# Design review of a minibinder against a DUF5082 protein

The target was a DUF5082 domain-containing protein from the Terrabacteria group, possibly a single domain of it. The site lay along its helices, where charged and polar side chains mixed with hydrophobic patches.

Target sequence: MTTEKMTVHKALAELKIIDDRIISAINGGTYCVANKHSNEKIKGVSVDEYKGVIQGYYDKATDLIRRRNAIKRAVVLSNSTTKVSINGEEYTRAEAIEMKNHGVEFDERMLEMLNKQYNKAQAEILKQNGDDLEKRAEQYVIGIYGSKEGKTNTDDFEKTKKDFMTANAFELVDPIKILDKINALEDKIASFKAEVDAALSVSNAITEIEISY

The binder had 93 residues, forming two helices with loops between them and at either end.

Starting sequence: SNQNEPLTPEDEEALARLYDALQVIIKALRKLKKALKKERADLTAAPDMDADAVRAASAKVQLVNGIIKELEPLNSKVFNRLQGYDDDGDQYQ

The predicted pose of the binder on its target:
């Protein structure tokens, strides 16, 4: 039974390379051979020495497999139980990794659509409510009053023009208060991205795991 | 592959410095984006709103946002290399 402590950071570094070391050890080993009974040597050493070489290959490959499995089990457990804090909210390390890699994607897609639709609606309002609206209002009023008094009907002229512009102006239909939602999503995403890397890095550097194999 | 080799202390330091530099740049770009969005909002709310000015301000926001979207994946790749993660496969657990 071997017991060893290491940081999660060191454990992850070893896991990165150990799979290739395992495959190399398996492929490079000799685990049995056929040999004539009267031959006292195999590949230049005594049969008894070569049995030790074979045992060494087997032990090397199986020790690496056992070590890899012990490290991976301990990292999985640590990721599932160790907490990190991001913007005052508590996550397991596994949750924070998942949120970084996948979870914010949907908030970003929603943010893109909110921005797209807001910009499109505002562009339409700007187009429809520009100088053309006032010109159309003036033509409408001239069509009504263009045959008579200018001075005594000035109040009616301006009231009719104002009423036309009010009735025909475009406005935003915005029950959700879309700018508030856009700003909140941007702050949420930016705040998470600003802190998640540091939270994971610190946790990996200071958290120790213990393996036995 | 080079991705699977252990980092030397010198390589780890260089990647850590690269990570920090990318973070500084991304943070600065996020501040610039916020300022440009405020400029766009002020132009949109002006009583004599200039549609060409609003369109130009929107293009600036889009350009800065596009640069941020190019840099964030690169910064994540450097972070993953430093932590021993890979592309969200075998190492996130």

Nothing here was measured; all structures and outcomes were computed. Each candidate was built on and compared with the template, meaning the best design up to that point. Target residues are labelled as such, and all others belong to the binder.

## The tail and second helix

The first candidate had methionine in place of Gln93, which made no lasting contact. Predicted affinity stayed about the same, and the template was kept. Met93 lay against target Ala94 and Ile97, but a chain end may be too mobile to profit from such packing.

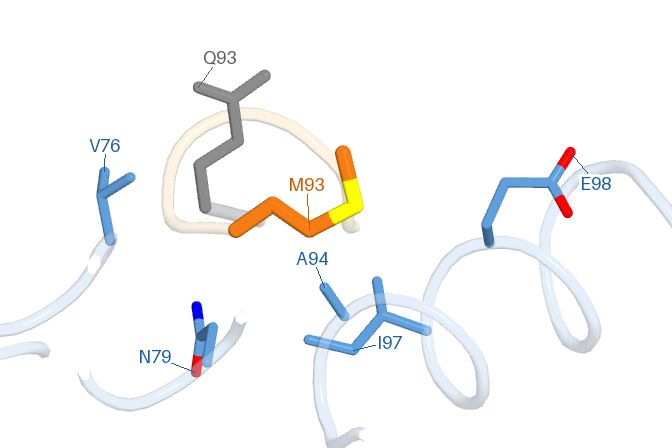
Methionine in place of Gln93 near target Ala94 and Ile97, with the old side chain gray, the new one orange and target residues blue. Throughout, dashed lines are the polar contacts of just the one model drawn; the text counts only contacts that most of the models share.

Next came glutamine in place of Asn4, tyrosine in place of Glu72 and tryptophan in place of Ser76. Asn4 had hydrogen-bonded to target Asp20, Glu72 had paired with target Lys193 while sitting near target Glu108, and Ser76 had grazed target Lys100. The substitutions left the modelled hold far looser and were dropped. No reliable pose emerged, so lost polar bonds and crowding by the rings were only possible explanations.

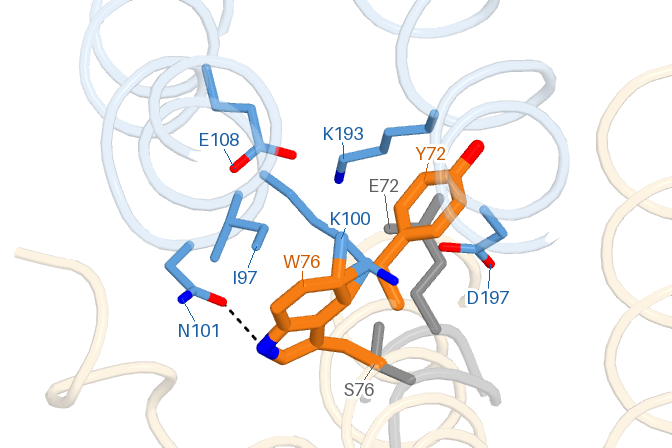
Tryptophan in place of Ser76 and tyrosine in place of Glu72, with target Lys100, Glu108 and Lys193.

Serine in place of Gln83 shortened a side chain that hydrogen-bonded to target Ser201 and Asn204. This alone was predicted to leave a far poorer binder, and glutamine stayed. The complex could not be placed with confidence; serine was probably too short to bridge those partners.

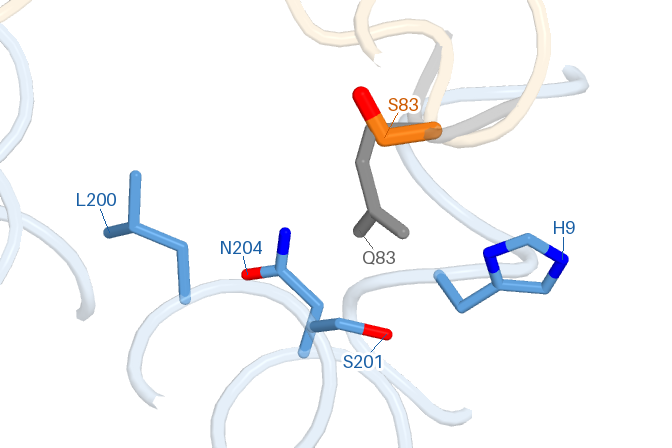
Serine in place of Gln83, laid onto the template's pose beside target Ser201 and Asn204.

## Both helices and the adjoining loops

One candidate combined leucine in place of Arg30, lysine in place of Asp48 and serine in place of Leu82. Arg30 had brushed target Ala190 and Lys193, Asp48 had no regular partner, and Leu82 had just reached target His9. The set made for a far better predicted binder and became the template.

Ser82 formed a backbone hydrogen bond with target His9, while Leu30 and Lys48 lightly met target Ala190 and Glu134, respectively. The first helix gained packing on target His9, Leu179 and Asn183, although Glu72 lost its salt bridge. Relief of like-charge repulsion near target Lys193 and Glu134 may have helped, but no substitution was tested alone.

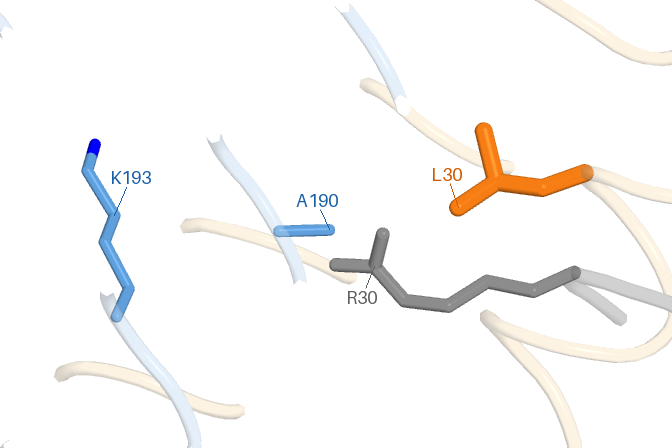
Leucine in place of Arg30, with target Ala190 and Lys193.

Glutamate in place of Gln3, lysine in place of Ser82 and isoleucine in place of Gln91 followed. Gln3 had been unengaged, Ser82 had bonded to target His9, and Gln91 had bonded to target Asn79 and rested on target Ile97. Computed binding stayed roughly where it was, as did the template. Ile91 lay against target Ile97 and Glu98, perhaps offsetting the lost hydrogen bonds.

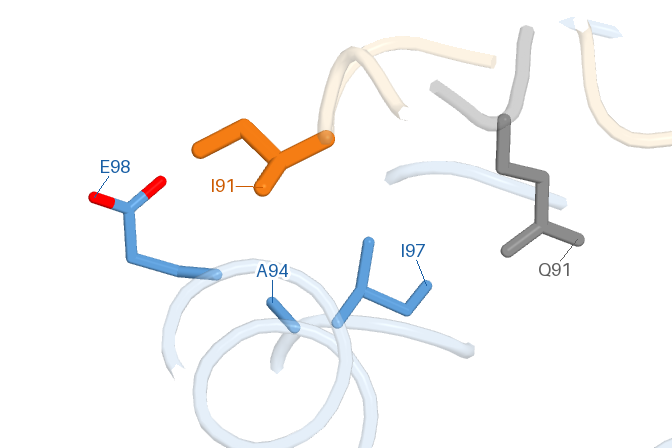
Isoleucine in place of Gln91 near target Ile97 and Glu98, with the template laid onto the new pose.

Another candidate carried serine in place of Ala45, aspartate in place of Gln91 and tryptophan in place of Tyr92. Ala45 had no stable contact, Gln91 had engaged target Asn79 and Ile97, and Tyr92 had leaned on target Leu15. The change was predicted to reduce affinity and was set aside. Asp91 formed a salt bridge with target Lys16 and Trp92 met target Leu200. These gains apparently did not repay the loss of Gln91's contacts and the reduced contact with target His9.

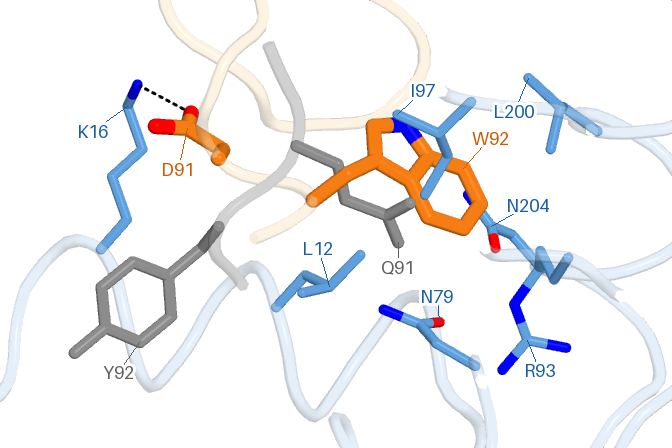
Tryptophan in place of Tyr92 and aspartate in place of Gln91, with target Lys16, Asn79 and Leu200.

Tyrosine in place of Phe79 added a hydroxyl to a ring resting on target Asp197. Predicted affinity went down, so phenylalanine stayed. Tyr79 hydrogen-bonded to the backbone of target Asp197, but Tyr19 lost its own bond to that residue. Accommodating the hydroxyl probably disturbed a better arrangement.

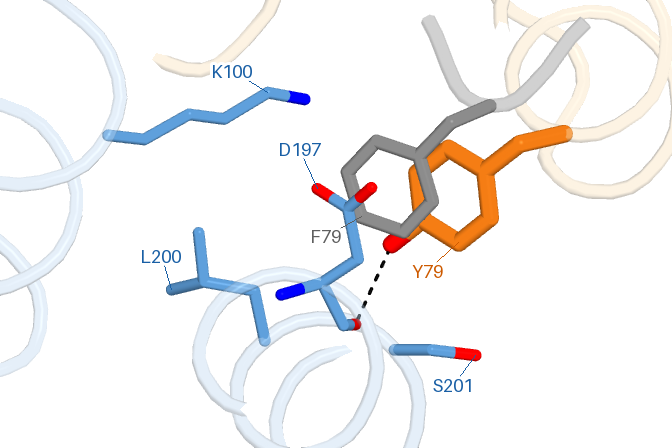
Tyrosine in place of Phe79, with target Asp197, Leu200 and Ser201.

Histidine in place of Gln3 came with phenylalanine in place of Ala41 and isoleucine in place of Gly89. Gln3 had no steady partner, Ala41 had skimmed target Tyr118, Gln122 and Leu179, and Gly89 had grazed target Ile97 and Asn101. The set left the computed hold looser and was not kept. Phe41 nestled against target Tyr118, Leu172 and Leu179, and His3 met target Asp20. However, Tyr19 came away from target Asp197, suggesting that added bulk cost contact elsewhere.

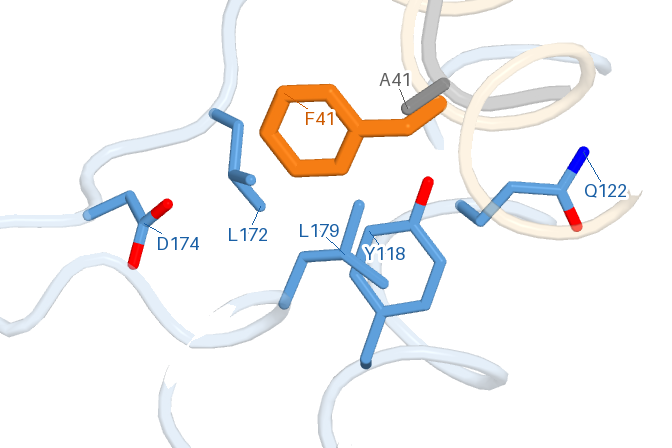
Phenylalanine in place of Ala41, with target Tyr118, Leu172 and Leu179.

## The first helix, connecting loop and tail

Glutamine in place of Lys34 neutralized a residue that lay on target Asn183 and formed a salt bridge with target Asp187. This was predicted to give a better binder, which became the template. Gln34 kept the packing and hydrogen-bonded to target Glu186 and Asp187, while Lys31 took over the salt bridge. The amide thus seemed to add bonds without sacrificing the charge pairing.

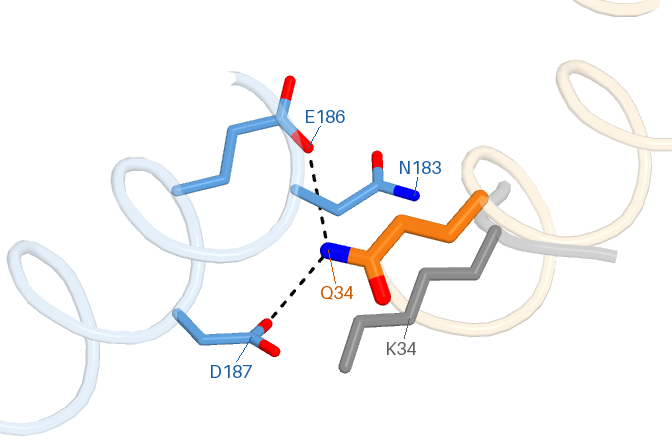
Glutamine in place of Lys34, with target Asn183, Glu186 and Asp187.

The next candidate had serine in place of Glu12, tyrosine in place of Met49 and glutamate in place of Tyr85. Glu12 had hydrogen-bonded to target His9 and Tyr85 to target Asn204, while Met49 had covered target Ile125, Leu126, Asn129 and Gly130. The combination made for a far worse predicted binder and was discarded. Without a dependable pose, the damage could not be traced to any one region.

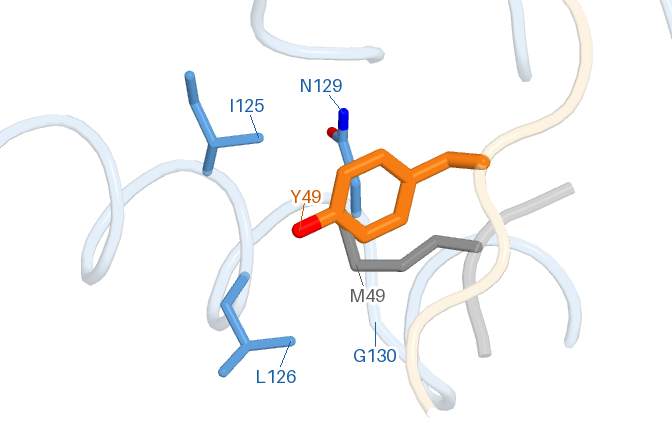
Tyrosine in place of Met49, with target Ile125, Leu126, Asn129 and Gly130.

Glycine in place of Asp90 removed a side chain that scarcely reached target Asn101. Modelled binding stayed about where it was, and the template stood. Gly90 made no persistent contact, consistent with a peripheral position.

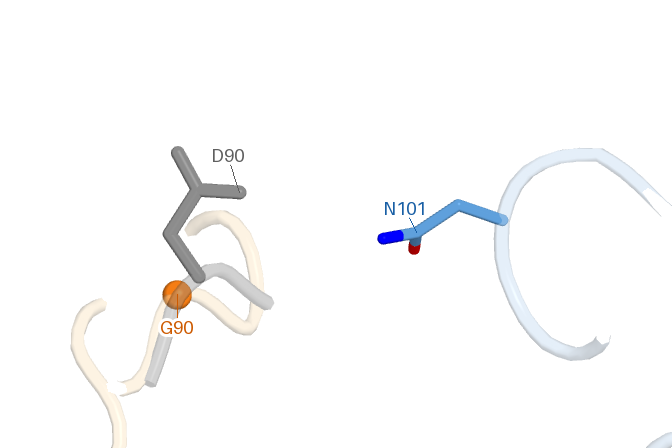
Glycine in place of Asp90, with target Asn101.

Asparagine in place of Lys37 and valine in place of Thr44 then accompanied glycine in place of Asp90. Lys37 had touched target Leu179, bonded to target Asn183 and paired with target Glu186. Thr44 had rested on target Gln122 and Ile125, and Asp90 had brushed target Asn101. The change was predicted to enhance affinity, and all three substitutions entered the template.

Asn37 retained only the contact with target Leu179, Val44 kept threonine's partners, and Arg40 gained a hydrogen bond to target Asn119. Valine may have suited the nonpolar target Ile125 better. Since Gly90 alone had been neutral, the gain probably involved position 37, 44 or both.

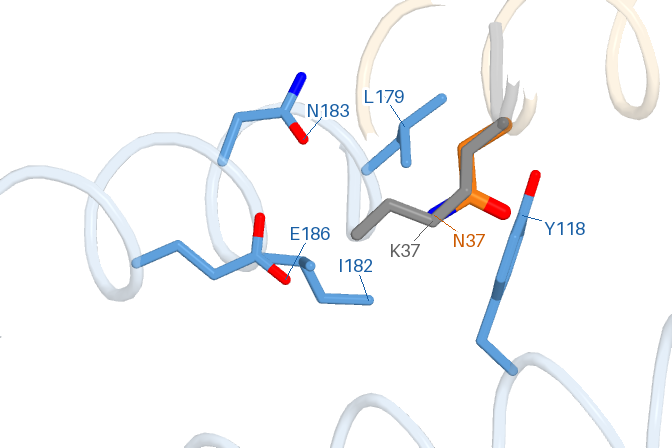
Asparagine in place of Lys37, with target Leu179, Asn183 and Glu186.

## The helical faces and terminal loops

Arginine in place of Leu30, leucine in place of Lys33 and asparagine in place of Gln83 were tried together. Leu30 had lain against target Glu186, Lys33 had formed a salt bridge with it, and Gln83 had bridged target Ser201 and Asn204. Predicted affinity fell, and the template was retained. Arg30 met target Ala190, Leu33 could not form the salt bridge, and the shorter Asn83 bonded only to target Ser201. Either polar loss could have contributed.

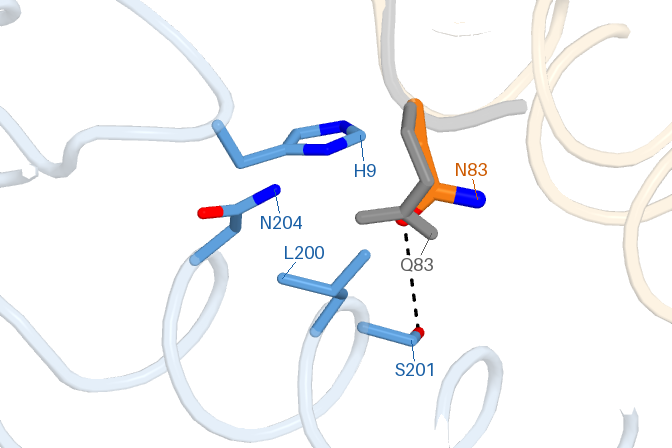
Asparagine in place of Gln83, with target Ser201 and Asn204.

Methionine in place of Val44 came with isoleucine in place of Val54 and histidine in place of Tyr92. Val44 had contacted target Gln122 and Ile125, Val54 had sat on target Leu126, and Tyr92 had grazed target Lys72. The modelled hold was left much as it was, and the set was not adopted. His92 found no steady partner, while Met44 and Ile54 kept their predecessors' contacts, suggesting that this patch tolerated extra bulk without rewarding it.

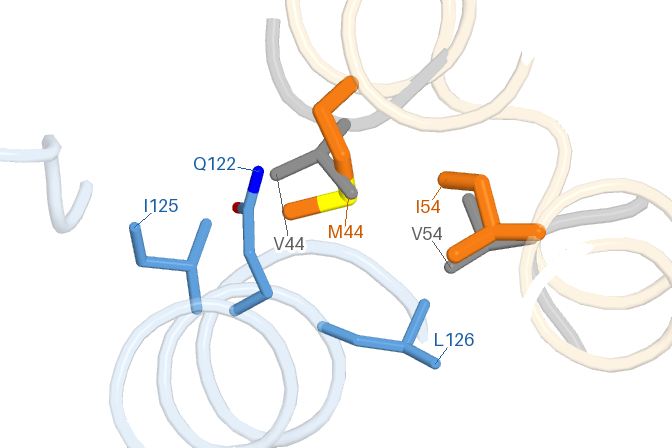
Methionine in place of Val44 and isoleucine in place of Val54, with target Gln122, Ile125 and Leu126.

A further candidate had lysine in place of Glu5, arginine in place of Lys33 and serine in place of Gln83. Glu5 had skimmed target Ile17, Lys33 had paired with target Glu186, and Gln83 had bonded to target Ser201 and Asn204. It was predicted to be a far poorer binder and was dropped. Arg33 preserved the salt bridge, but the pose shifted and Ser83 made a backbone hydrogen bond with target His9 instead. Given its earlier result alone, serine was the likeliest cause.

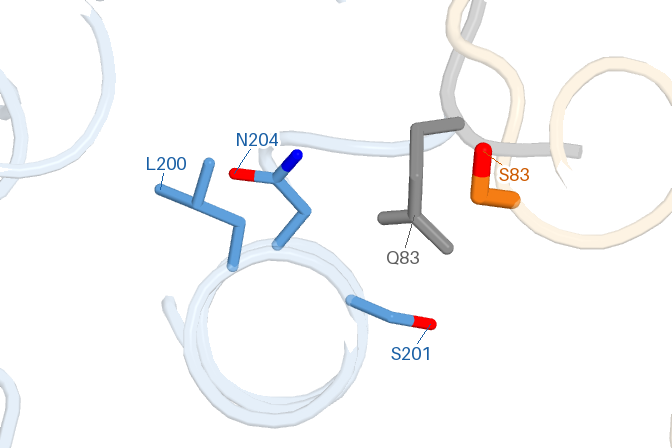
Serine in place of Gln83, with target Leu200, Ser201 and Asn204.

Isoleucine in place of Pro6 was combined with alanine in place of Gly84 and glutamine in place of Asp86. Pro6 had rested on target Ile17, Gly84 had brushed target Leu12 and Lys16, and Asp86 had just reached that lysine. The set made for a far worse predicted binder and was not kept. Ile6 stayed on target Ile17, Ala84 met target Leu12 and Ala13, and Gln86 engaged target Leu12, Asn79 and Ile97. Yet Gln83 lost its bond to target Asn204 and Tyr85 left target Leu12, possibly because the loop needed glycine's flexibility.

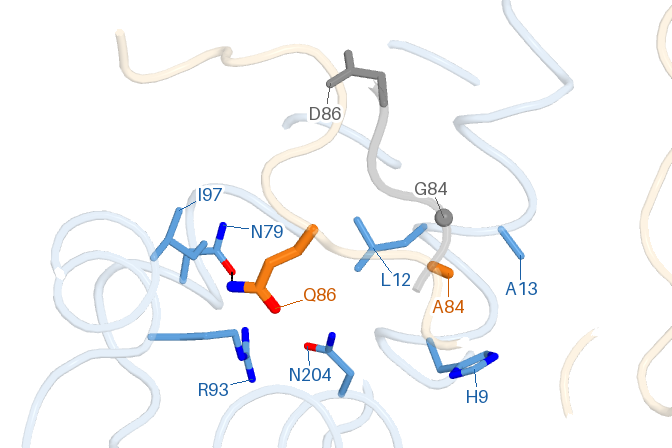
Glutamine in place of Asp86 and alanine in place of Gly84 near target Leu12, Ala13, Asn79 and Ile97, with the template laid onto the new pose.

## The whole interface

The best design carried Leu30, Gln34, Asn37, Val44, Lys48, Ser82 and Gly90, and was predicted to bind far better than the start, with a confidently modelled interface.

Final sequence: SNQNEPLTPEDEEALARLYDALQVIIKALLKLKQALNKERADLVAAPKMDADAVRAASAKVQLVNGIIKELEPLNSKVFNRSQGYDDDGGQYQ

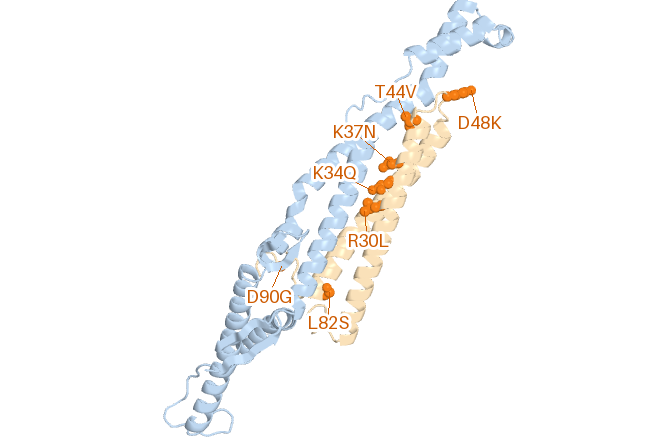
The final complex, with the target pale blue, the binder pale orange and side chains that differ from the start as orange spheres.

The predictions most clearly favored glutamine at position 83, long enough to reach target Ser201 and Asn204, and at position 34, facing target Glu186 and Asp187. They also preferred phenylalanine at 79, with Tyr19 bonded to target Asp197.

Evidence from combined substitutions was less specific. It supported Glu12 and a small residue at 82 near target His9, Leu30 and a positive residue at 33 beside target Glu186, and Asn37 on target Leu179. It was also consistent with nonpolar side chains at 44, 49 and 54 over target Ile125 and Leu126, and with Gly84 and Tyr85 in the loop beside target Leu12.

The predictions argued against shortening Gln83, adding a hydroxyl to Phe79, or gaining new packing at the expense of the hydrogen bonds to target Asp197 and Asn204.